A leucine on a helix of the target, a DUF4354 domain-containing protein from Enterobacterales, is the landmark of this site: the starting binder, a 114-residue nanobody, meets both its backbone and its side chain. To one side lies a lysine-bearing loop, and to the other a strand surface with a tyrosine and a methionine.

Target: MRNLLTKGICLALALSAAGTAQAVEKESHGDKFTGITIFAQKESQGSQWNSVTGEAKYMVSYKVTLDNASGKSIEPGKDNKICFFLFDKTGKTFMSTGIQLEMLKKYEPRDNRTGEVYFASSNPDVLNMPFVRFGMGKDCIN

Starting binder: DVQLQESGGGLVQAGGSLRLSCAASGSILSLAELGWWRQAPGKEREFVARIISIDNTELADSVKGRFTISIDSAENTLALQMNRLKPEDTAVYYCFAGGFPEYWGQGTQVTVSS

A model of the two together, with the target as the first chain:
Amino acid sequence: MRNLLTKGICLALALSAAGTAQAVEKESHGDKFTGITIFAQKESQGSQWNSVTGEAKYMVSYKVTLDNASGKSIEPGKDNKICFFLFDKTGKTFMSTGIQLEMLKKYEPRDNRTGEVYFASSNPDVLNMPFVRFGMGKDCIN
Amino acid sequence: DVQLQESGGGLVQAGGSLRLSCAASGSILSLAELGWWRQAPGKEREFVARIISIDNTELADSVKGRFTISIDSAENTLALQMNRLKPEDTAVYYCFAGGFPEYWGQGTQVTVSS
Repeated sequence: MRNLLTKGICLALALSAAGTAQAVEKESHGDKFTGITIFAQKESQGSQWNSVTGEAKYMVSYKVTLDNASGKSIEPGKDNKICFFLFDKTGKTFMSTGIQLEMLKKYEPRDNRTGEVYFASSNPDVLNMPFVRFGMGKDCIN
Repeated sequence: DVQLQESGGGLVQAGGSLRLSCAASGSILSLAELGWWRQAPGKEREFVARIISIDNTELADSVKGRFTISIDSAENTLALQMNRLKPEDTAVYYCFAGGFPEYWGQGTQVTVSS
């Protein structure tokens, strides 16, 4: 695990103004993810040039902690996928393109787990999104 | 960086079984997008199976009901159990882990004779 990046962000406590990734623990409809807390810290980023297509792919990784204080188990699976989104105030979003397998094990009540989550896009905005949120089930269909 | 090494390939008669293993140089649970791909002569590499979560897997339609993918945490390996093999399953099989960067094994040859 890389811990190079923890110093630069004050653990994403900057509210909306700092441009650092910031965990958002509530969904827009409030009750769906009650008791689930996300803390996210950008760890690394990069780009890859495709010389055949002439296009770039931008990639970023986050160290994400999911804390399940909801009182219910979370069991990731075929019918209950979990995912993470980067998003901004305009509604632009990027869904996670890879999740460390340790993060995909069952969460008992009060489990917490930290692991790597990856985002990739041809849109360079993926590198600078200010907010991170958790998704589950139908949220993760793409 | 992570290294992936496949084993378990070989020659088998149609209707037979093989079990492929993929060893990782680091913890396999630290990887993302674990799966198997294969490439037959003259064809593009194609998806075979992947881990969606520890208890959830996805298989290509052509292998559903015959192949099973699993993680063996004690041995730190990804496995592909291949049953009722057909000549069209003949290919080099590659272990894959996604994320950034992507990791590929060197491949293991599976040959199914009629």

Numbering runs sequentially along each chain and follows no antibody scheme. All structures and binding effects here are model predictions, and experiments might show otherwise. Each design is built on and compared with the incumbent, the best design so far.

The first design puts valine in place of Ser53, a CDR2 residue resting against the target's Leu104. It is predicted to underperform the incumbent by a wide margin, and no reliable binding pose emerges. A branched, nonpolar side chain may be a poor substitute for a small hydroxyl here.

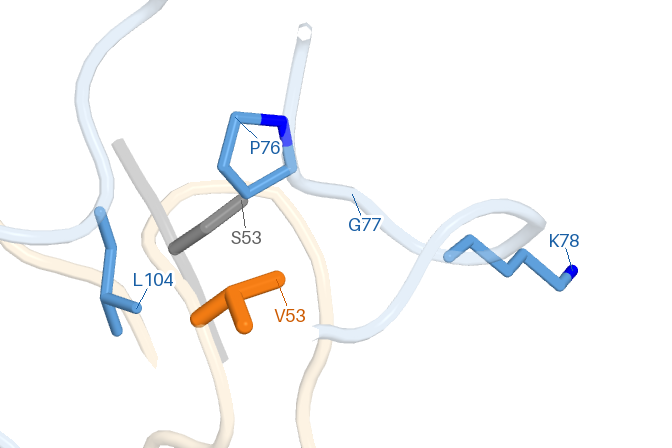
Valine in place of binder Ser53 near target Pro76, Gly77, Lys78 and Leu104, with the old side chain gray, the new one orange and the target blue. The close-ups each come from a single predicted structure, whose polar contacts are dashed; the discussion ignores those that don't recur across predictions.

Aspartate goes in place of Asn56 in CDR2, which lies against the target's Gly77 and Lys78 and hydrogen-bonds to the Gly77 backbone. Predicted binding goes up, and this becomes the incumbent. The hydrogen bond moves to the Lys78 backbone, binder Ile52 joins the same loop, and binder Ala32 reaches target Gly98. A negative charge plausibly suits this lysine-bearing loop.

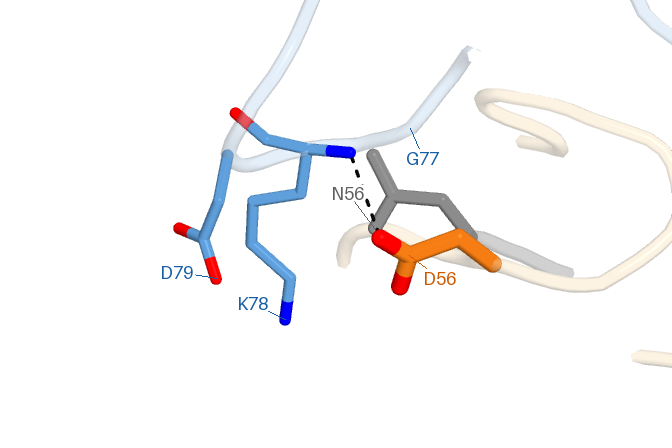
Aspartate in place of binder Asn56, with target Gly77, Lys78 and Asp79.

Tyrosine in place of Phe100 adds a hydroxyl to the CDR3 ring that covers the target's Met59, Tyr118, Phe119 and Ala120. The modelled interaction is neither stronger nor weaker, so phenylalanine stays. Tyrosine keeps Met59 and Tyr118, suggesting that the ring does the work and the hydroxyl adds little.

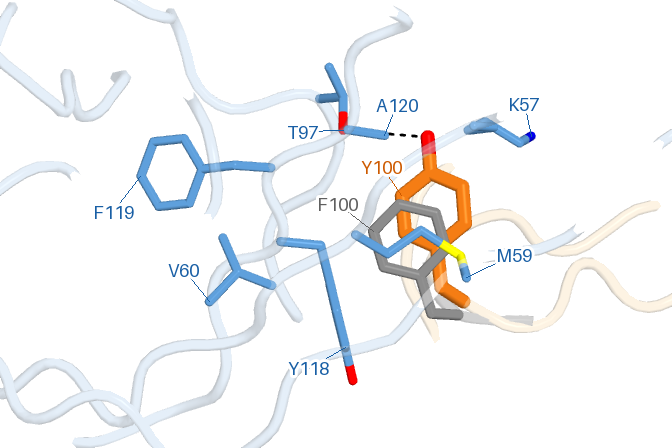
Tyrosine in place of binder Phe100, with target Met59, Tyr118, Phe119 and Ala120.

The next design has tryptophan in place of both Ser53, now hydrogen-bonded to the target's Pro76 backbone, and Asp56, which engages target Gly77 and Lys78. The pair appears to compromise predicted binding severely, leaving no dependable pose. Two large rings probably crowd the loop, though their effects cannot be separated.

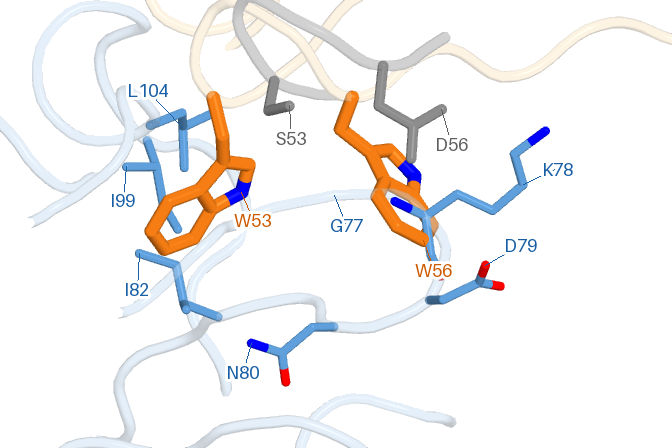
Tryptophans in place of binder Ser53 and Asp56, laid onto the earlier pose near target Gly77, Lys78 and Leu104.

Glycine in place of Ala32 removes a CDR1 methyl group nestled against the target's Gly98, Ile99 and Tyr118. The modelled hold loosens sharply, and the binder cannot be placed with confidence. The methyl likely fills a small hollow, and glycine may also make the loop too flexible.

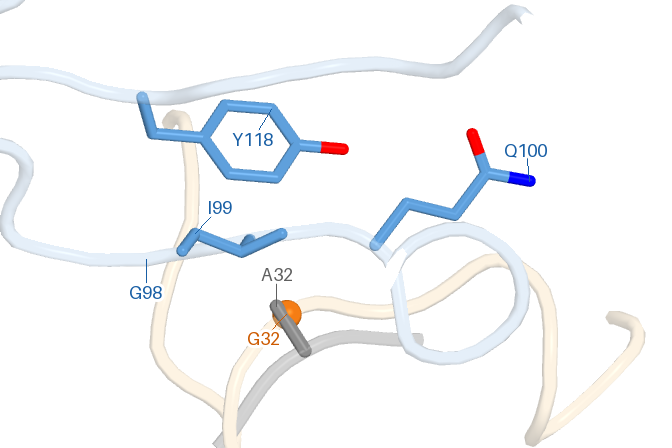
Glycine in place of binder Ala32, with target Gly98, Ile99, Gln100 and Tyr118.

Phenylalanine goes in place of Leu29, whose CDR1 backbone hydrogen-bonds to that of the target's Glu102. The result is predicted to be neither a tighter nor a weaker binder, and leucine stays. The bond survives, as suits a main-chain contact, and the ring reaches target Lys105 without evident benefit.

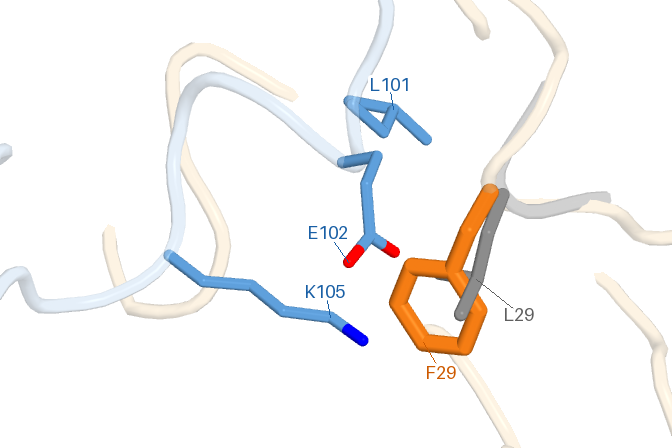
Phenylalanine in place of binder Leu29, with target Leu101, Glu102 and Lys105.

Asparagine in place of Pro101 changes a CDR3 position that has no regular contact with the target. This design outperforms the incumbent in prediction and succeeds it. The asparagine only grazes target Gln48 and Met59, while binder Asp55 nears the like-charged target Glu75. These contacts do not explain the gain; removing proline may let the loop settle better.

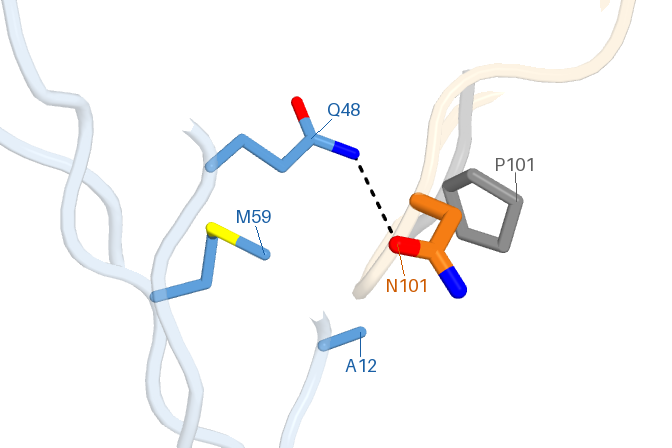
Asparagine in place of binder Pro101, with target Ala12, Gln48 and Met59.

Lysine in place of Glu58 reverses a CDR2 charge that stands clear of the target. Expected binding goes down. The lysine makes no lasting contact either, but binder Ile51 loses target Leu101 and Ile52 leaves the Gly77–Lys78 loop, although binder Leu29 gains a backbone bond. The effect seems indirect, perhaps from added positive charge on the side facing the target's lysines.

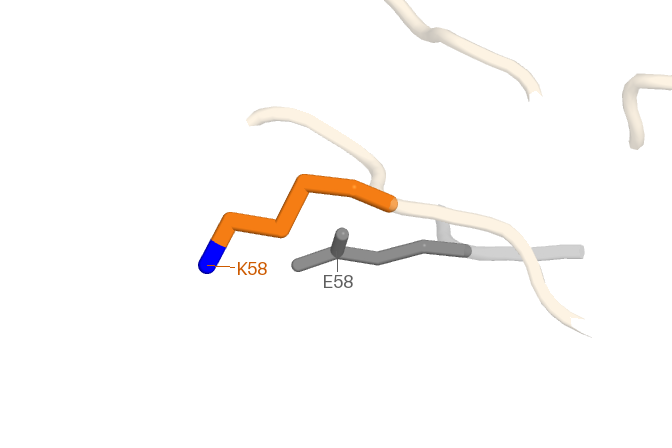
Lysine in place of binder Glu58, with no target residue close enough to draw.

One design combines phenylalanine in place of Leu29, glutamate in place of Ser53, valine in place of Ile54 and tyrosine in place of Phe100. The old residues meet, respectively, the target's Glu102 backbone, Pro76 and Leu104, Lys105, and the strands around Met59 and Tyr118. The predicted interaction becomes far weaker, with no trustworthy pose. The aromatic replacements were each neutral on an earlier incumbent, so suspicion falls on the CDR2 pair.

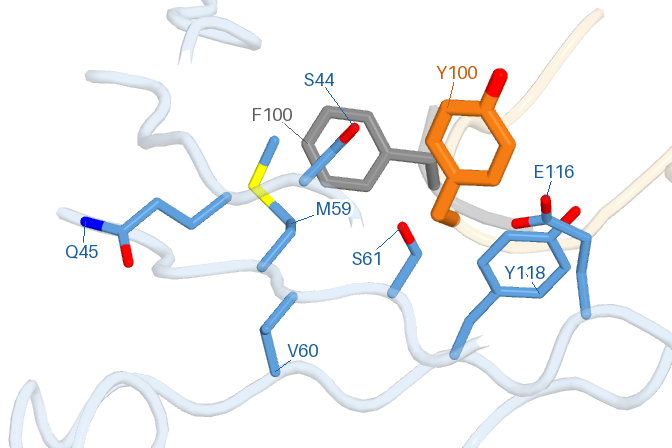
Tyrosine in place of binder Phe100, laid onto the earlier pose near target Ser44, Gln45, Met59, Val60 and Tyr118.

Another set has glycine in place of Leu31, tryptophan in place of Ile52, glutamine in place of Thr57 and tyrosine in place of Gly99. Leu31 bonds backbone to backbone with the target's Leu101, Ile52 leans on target Gly77 and Lys78, and Thr57 and Gly99 brush target Lys78 and Tyr118, respectively. Modelled binding appears badly compromised, and no pose is convincing. Added bulk or a slacker CDR1 could be responsible.

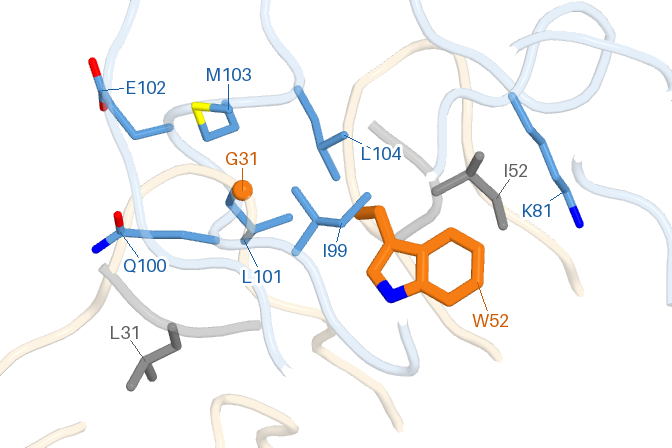
Tryptophan in place of binder Ile52 and glycine in place of Leu31, laid onto the earlier pose near target Lys81, Leu101 and Leu104.

Glutamine goes in place of Ile54, which rests on the target's Lys105, and leucine in place of Asp56, which now has a salt bridge as well as a backbone hydrogen bond with target Lys78. The computed hold loosens greatly. Both new side chains still touch those lysines, but the polar bonds vanish and binder Ile52 leaves the loop. Losing the acid is a likely cause, though it is not isolated.

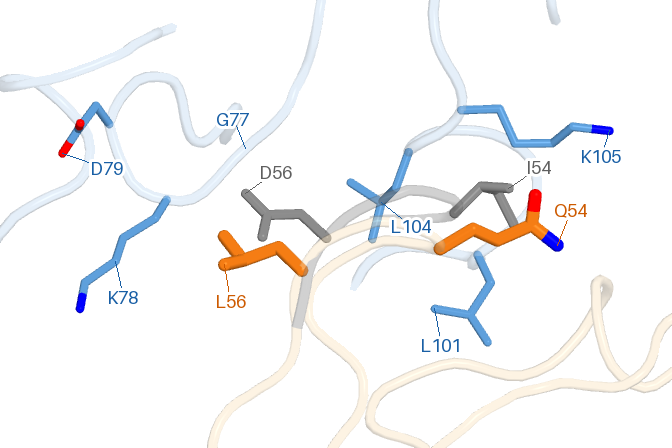
Glutamine in place of binder Ile54 and leucine in place of Asp56, with target Gly77, Lys78 and Lys105.

The following design has glycine in place of Ser30, phenylalanine in place of Leu31, glutamate in place of Asp56 and threonine in place of Asn101. Ser30 and Leu31 make backbone bonds to the target's Gln100 and Leu101, Asp56 pairs with target Lys78, and Asn101 skims target Gln48 and Met59. The binder is predicted to be about as tight as before, and the incumbent stays. Both backbone bonds persist, and glutamate forms a salt bridge with target Lys81, so keeping an acid may help preserve binding.

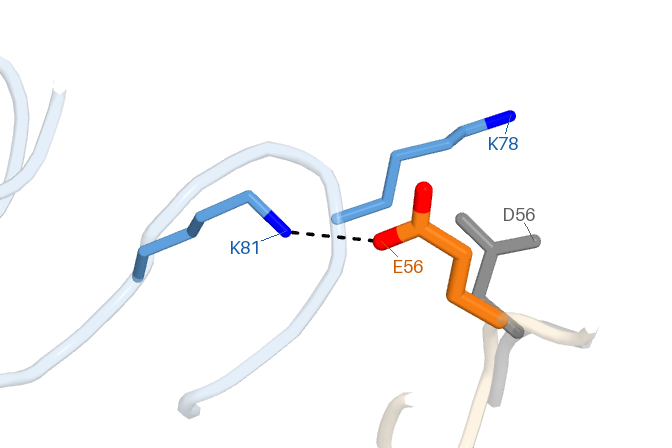
Glutamate in place of binder Asp56, with the old binder laid onto the new pose beside target Lys78 and Lys81.

Valine in place of Ser53 returns on the current incumbent, where the serine hydrogen-bonds to the target's Pro76 backbone and touches Leu104. It is predicted to underperform heavily. Valine contacts target Gly77 and Leu104, but the hydrogen bond is gone and binder Ile51 and Ile52 lose their contacts. Serine's small polar side chain probably seats this stretch of CDR2.

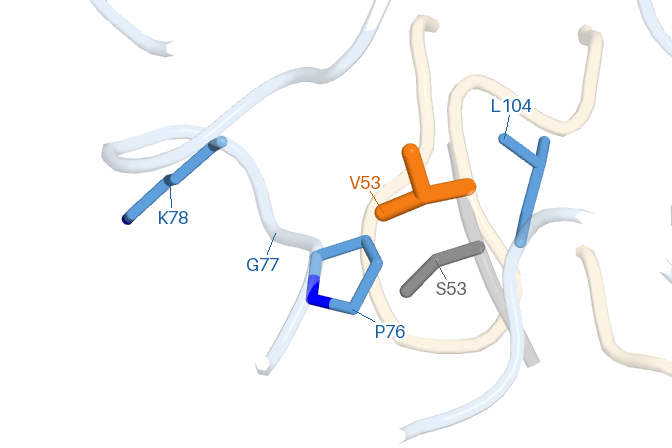
Valine in place of binder Ser53, with target Pro76, Gly77, Lys78 and Leu104.

Valine in place of Leu31, the backbone partner of the target's Leu101, comes with threonine in place of Ser53, the partner of target Pro76. Predicted binding goes down steeply. Position 31 keeps its bond, but threonine, despite its hydroxyl, loses Pro76 and touches only target Gly77. The resemblance to valine at 53 suggests that branching is unwelcome there, although Val31 may contribute.

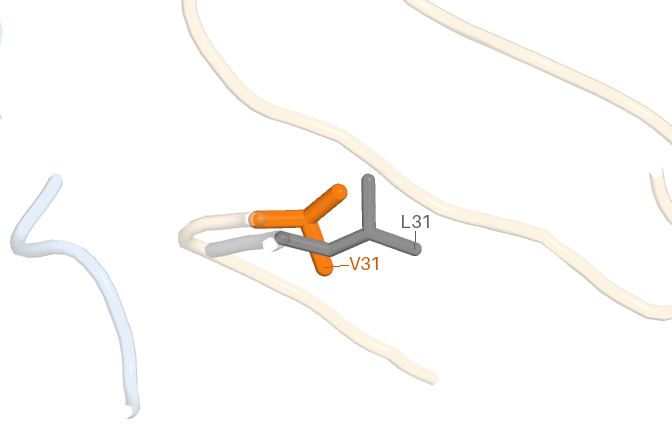
Valine in place of binder Leu31, with no target residue close enough to draw.

Tryptophan goes in place of Leu34, a CDR1 side chain against the target's Leu101, and serine in place of Asp56, the salt-bridge partner of target Lys78. The computed interaction is much weaker, and the pose is unresolved. Crowding at Leu101, loss of the charge, or both could account for it.

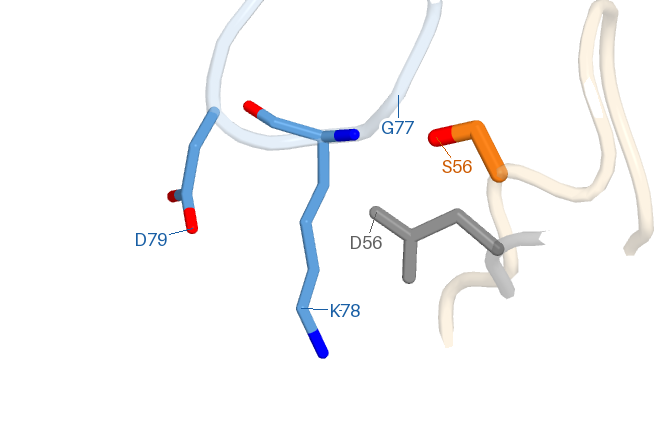
Serine in place of binder Asp56, laid onto the earlier pose near target Gly77, Lys78 and Asp79.

Arginine goes in place of both Ser30, whose backbone bonds to the target's Gln100, and Asn101, which lightly contacts target Gln48 and Met59. The pair appears to boost predicted binding and is carried forward. Arg30 keeps the backbone bond and adds a salt bridge to target Glu102, and binder Leu29 gains a backbone bond to target Leu101. Arg101 finds no stable partner, so position 30 is the likelier source.

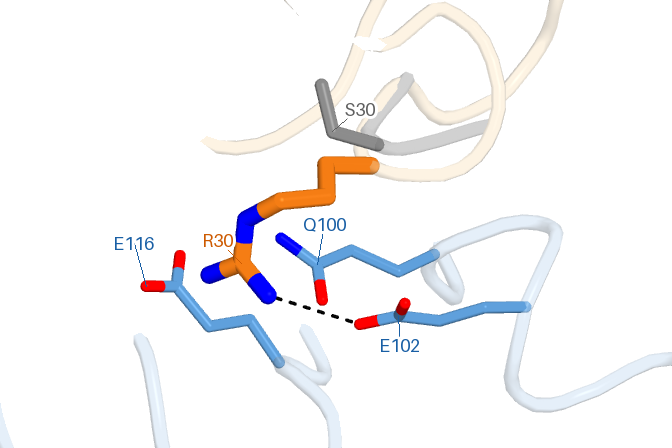
Arginine in place of binder Ser30, with target Gln100, Glu102 and Glu116.

Next come asparagine in place of Arg30, phenylalanine in place of Leu31, arginine in place of the binder's Gly98 and asparagine in place of Arg101. The first two old residues engage the target's Gln100, Leu101 and Glu102, while the CDR3 pair has no steady partner. The modelled hold tightens, making this the incumbent. Asn30 trades the salt bridge for another hydrogen bond to Gln100, Phe31 keeps its backbone bond, and Arg98 and Asn101 graze target Thr97 and Arg2. Contacts also shift across CDR1 and CDR2, and no single replacement can be credited.

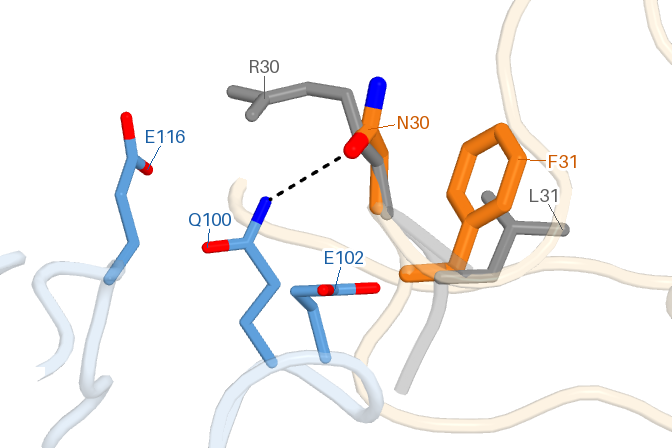
Asparagine in place of binder Arg30 and phenylalanine in place of Leu31, with target Gln100, Glu102 and Glu116.

Isoleucine goes in place of Leu29, which lies against and bonds to the target's Leu101 and Glu102, and glycine in place of Asp56, now touching target Lys78 and salt-bridged to Lys81. The result is predicted to be a far weaker binder. Isoleucine keeps the backbone bonds but packs only against Glu102, while glycine loses the loop altogether, probably the greater cost.

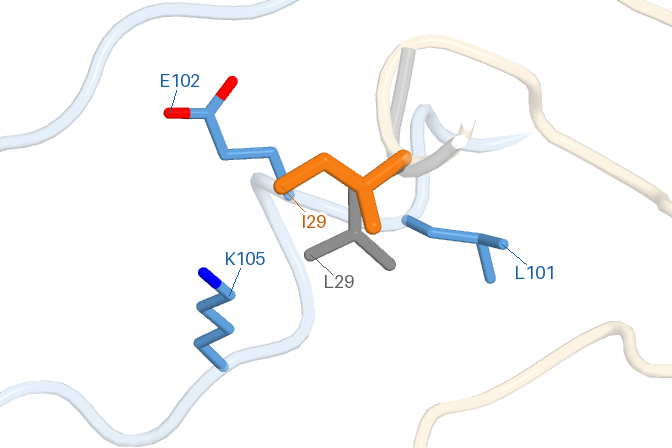
Isoleucine in place of binder Leu29, with target Leu101, Glu102 and Lys105.

The best design overall differs from the start by Asn30, Phe31, Asp56, Arg98 and Asn101. It is predicted to bind far better, with a confidently modelled interface.

Final binder: DVQLQESGGGLVQAGGSLRLSCAASGSILNFAELGWWRQAPGKEREFVARIISIDDTELADSVKGRFTISIDSAENTLALQMNRLKPEDTAVYYCFARGFNEYWGQGTQVTVSS

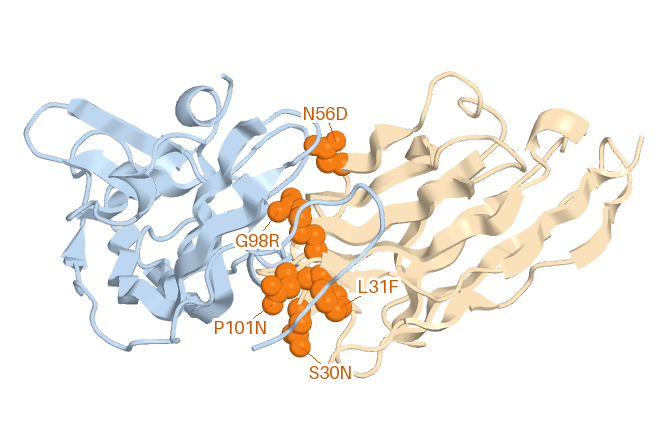
The final complex, with the target pale blue, the binder pale orange and side chains that differ from the start as orange spheres.

The predictions favor a binder whose positions 29 to 31 make backbone hydrogen bonds to the target's Gln100, Leu101 and Glu102. Side chains there have some latitude: leucine or phenylalanine serves at 29 and 31, and asparagine or arginine at 30 each adds a polar contact. Nearby, binder Ala32 supplies a methyl against target Gly98, Ile99 and Tyr118, and binder Leu34 meets target Leu101. An aromatic ring at binder position 100 covers the strands around target Met59 and Tyr118, and the position after it does better with asparagine than proline.

In CDR2, the predictions favor serine at 53 and an acid at 56 facing the target's Lys78 and Lys81, with Ile54 retained against target Leu104 and Lys105. They argue against glycine at 32, valine at 53 and lysine at 58. Other substitutes for Ser53, and removal of the acid at 56, also fare badly, though only ever tested alongside other replacements.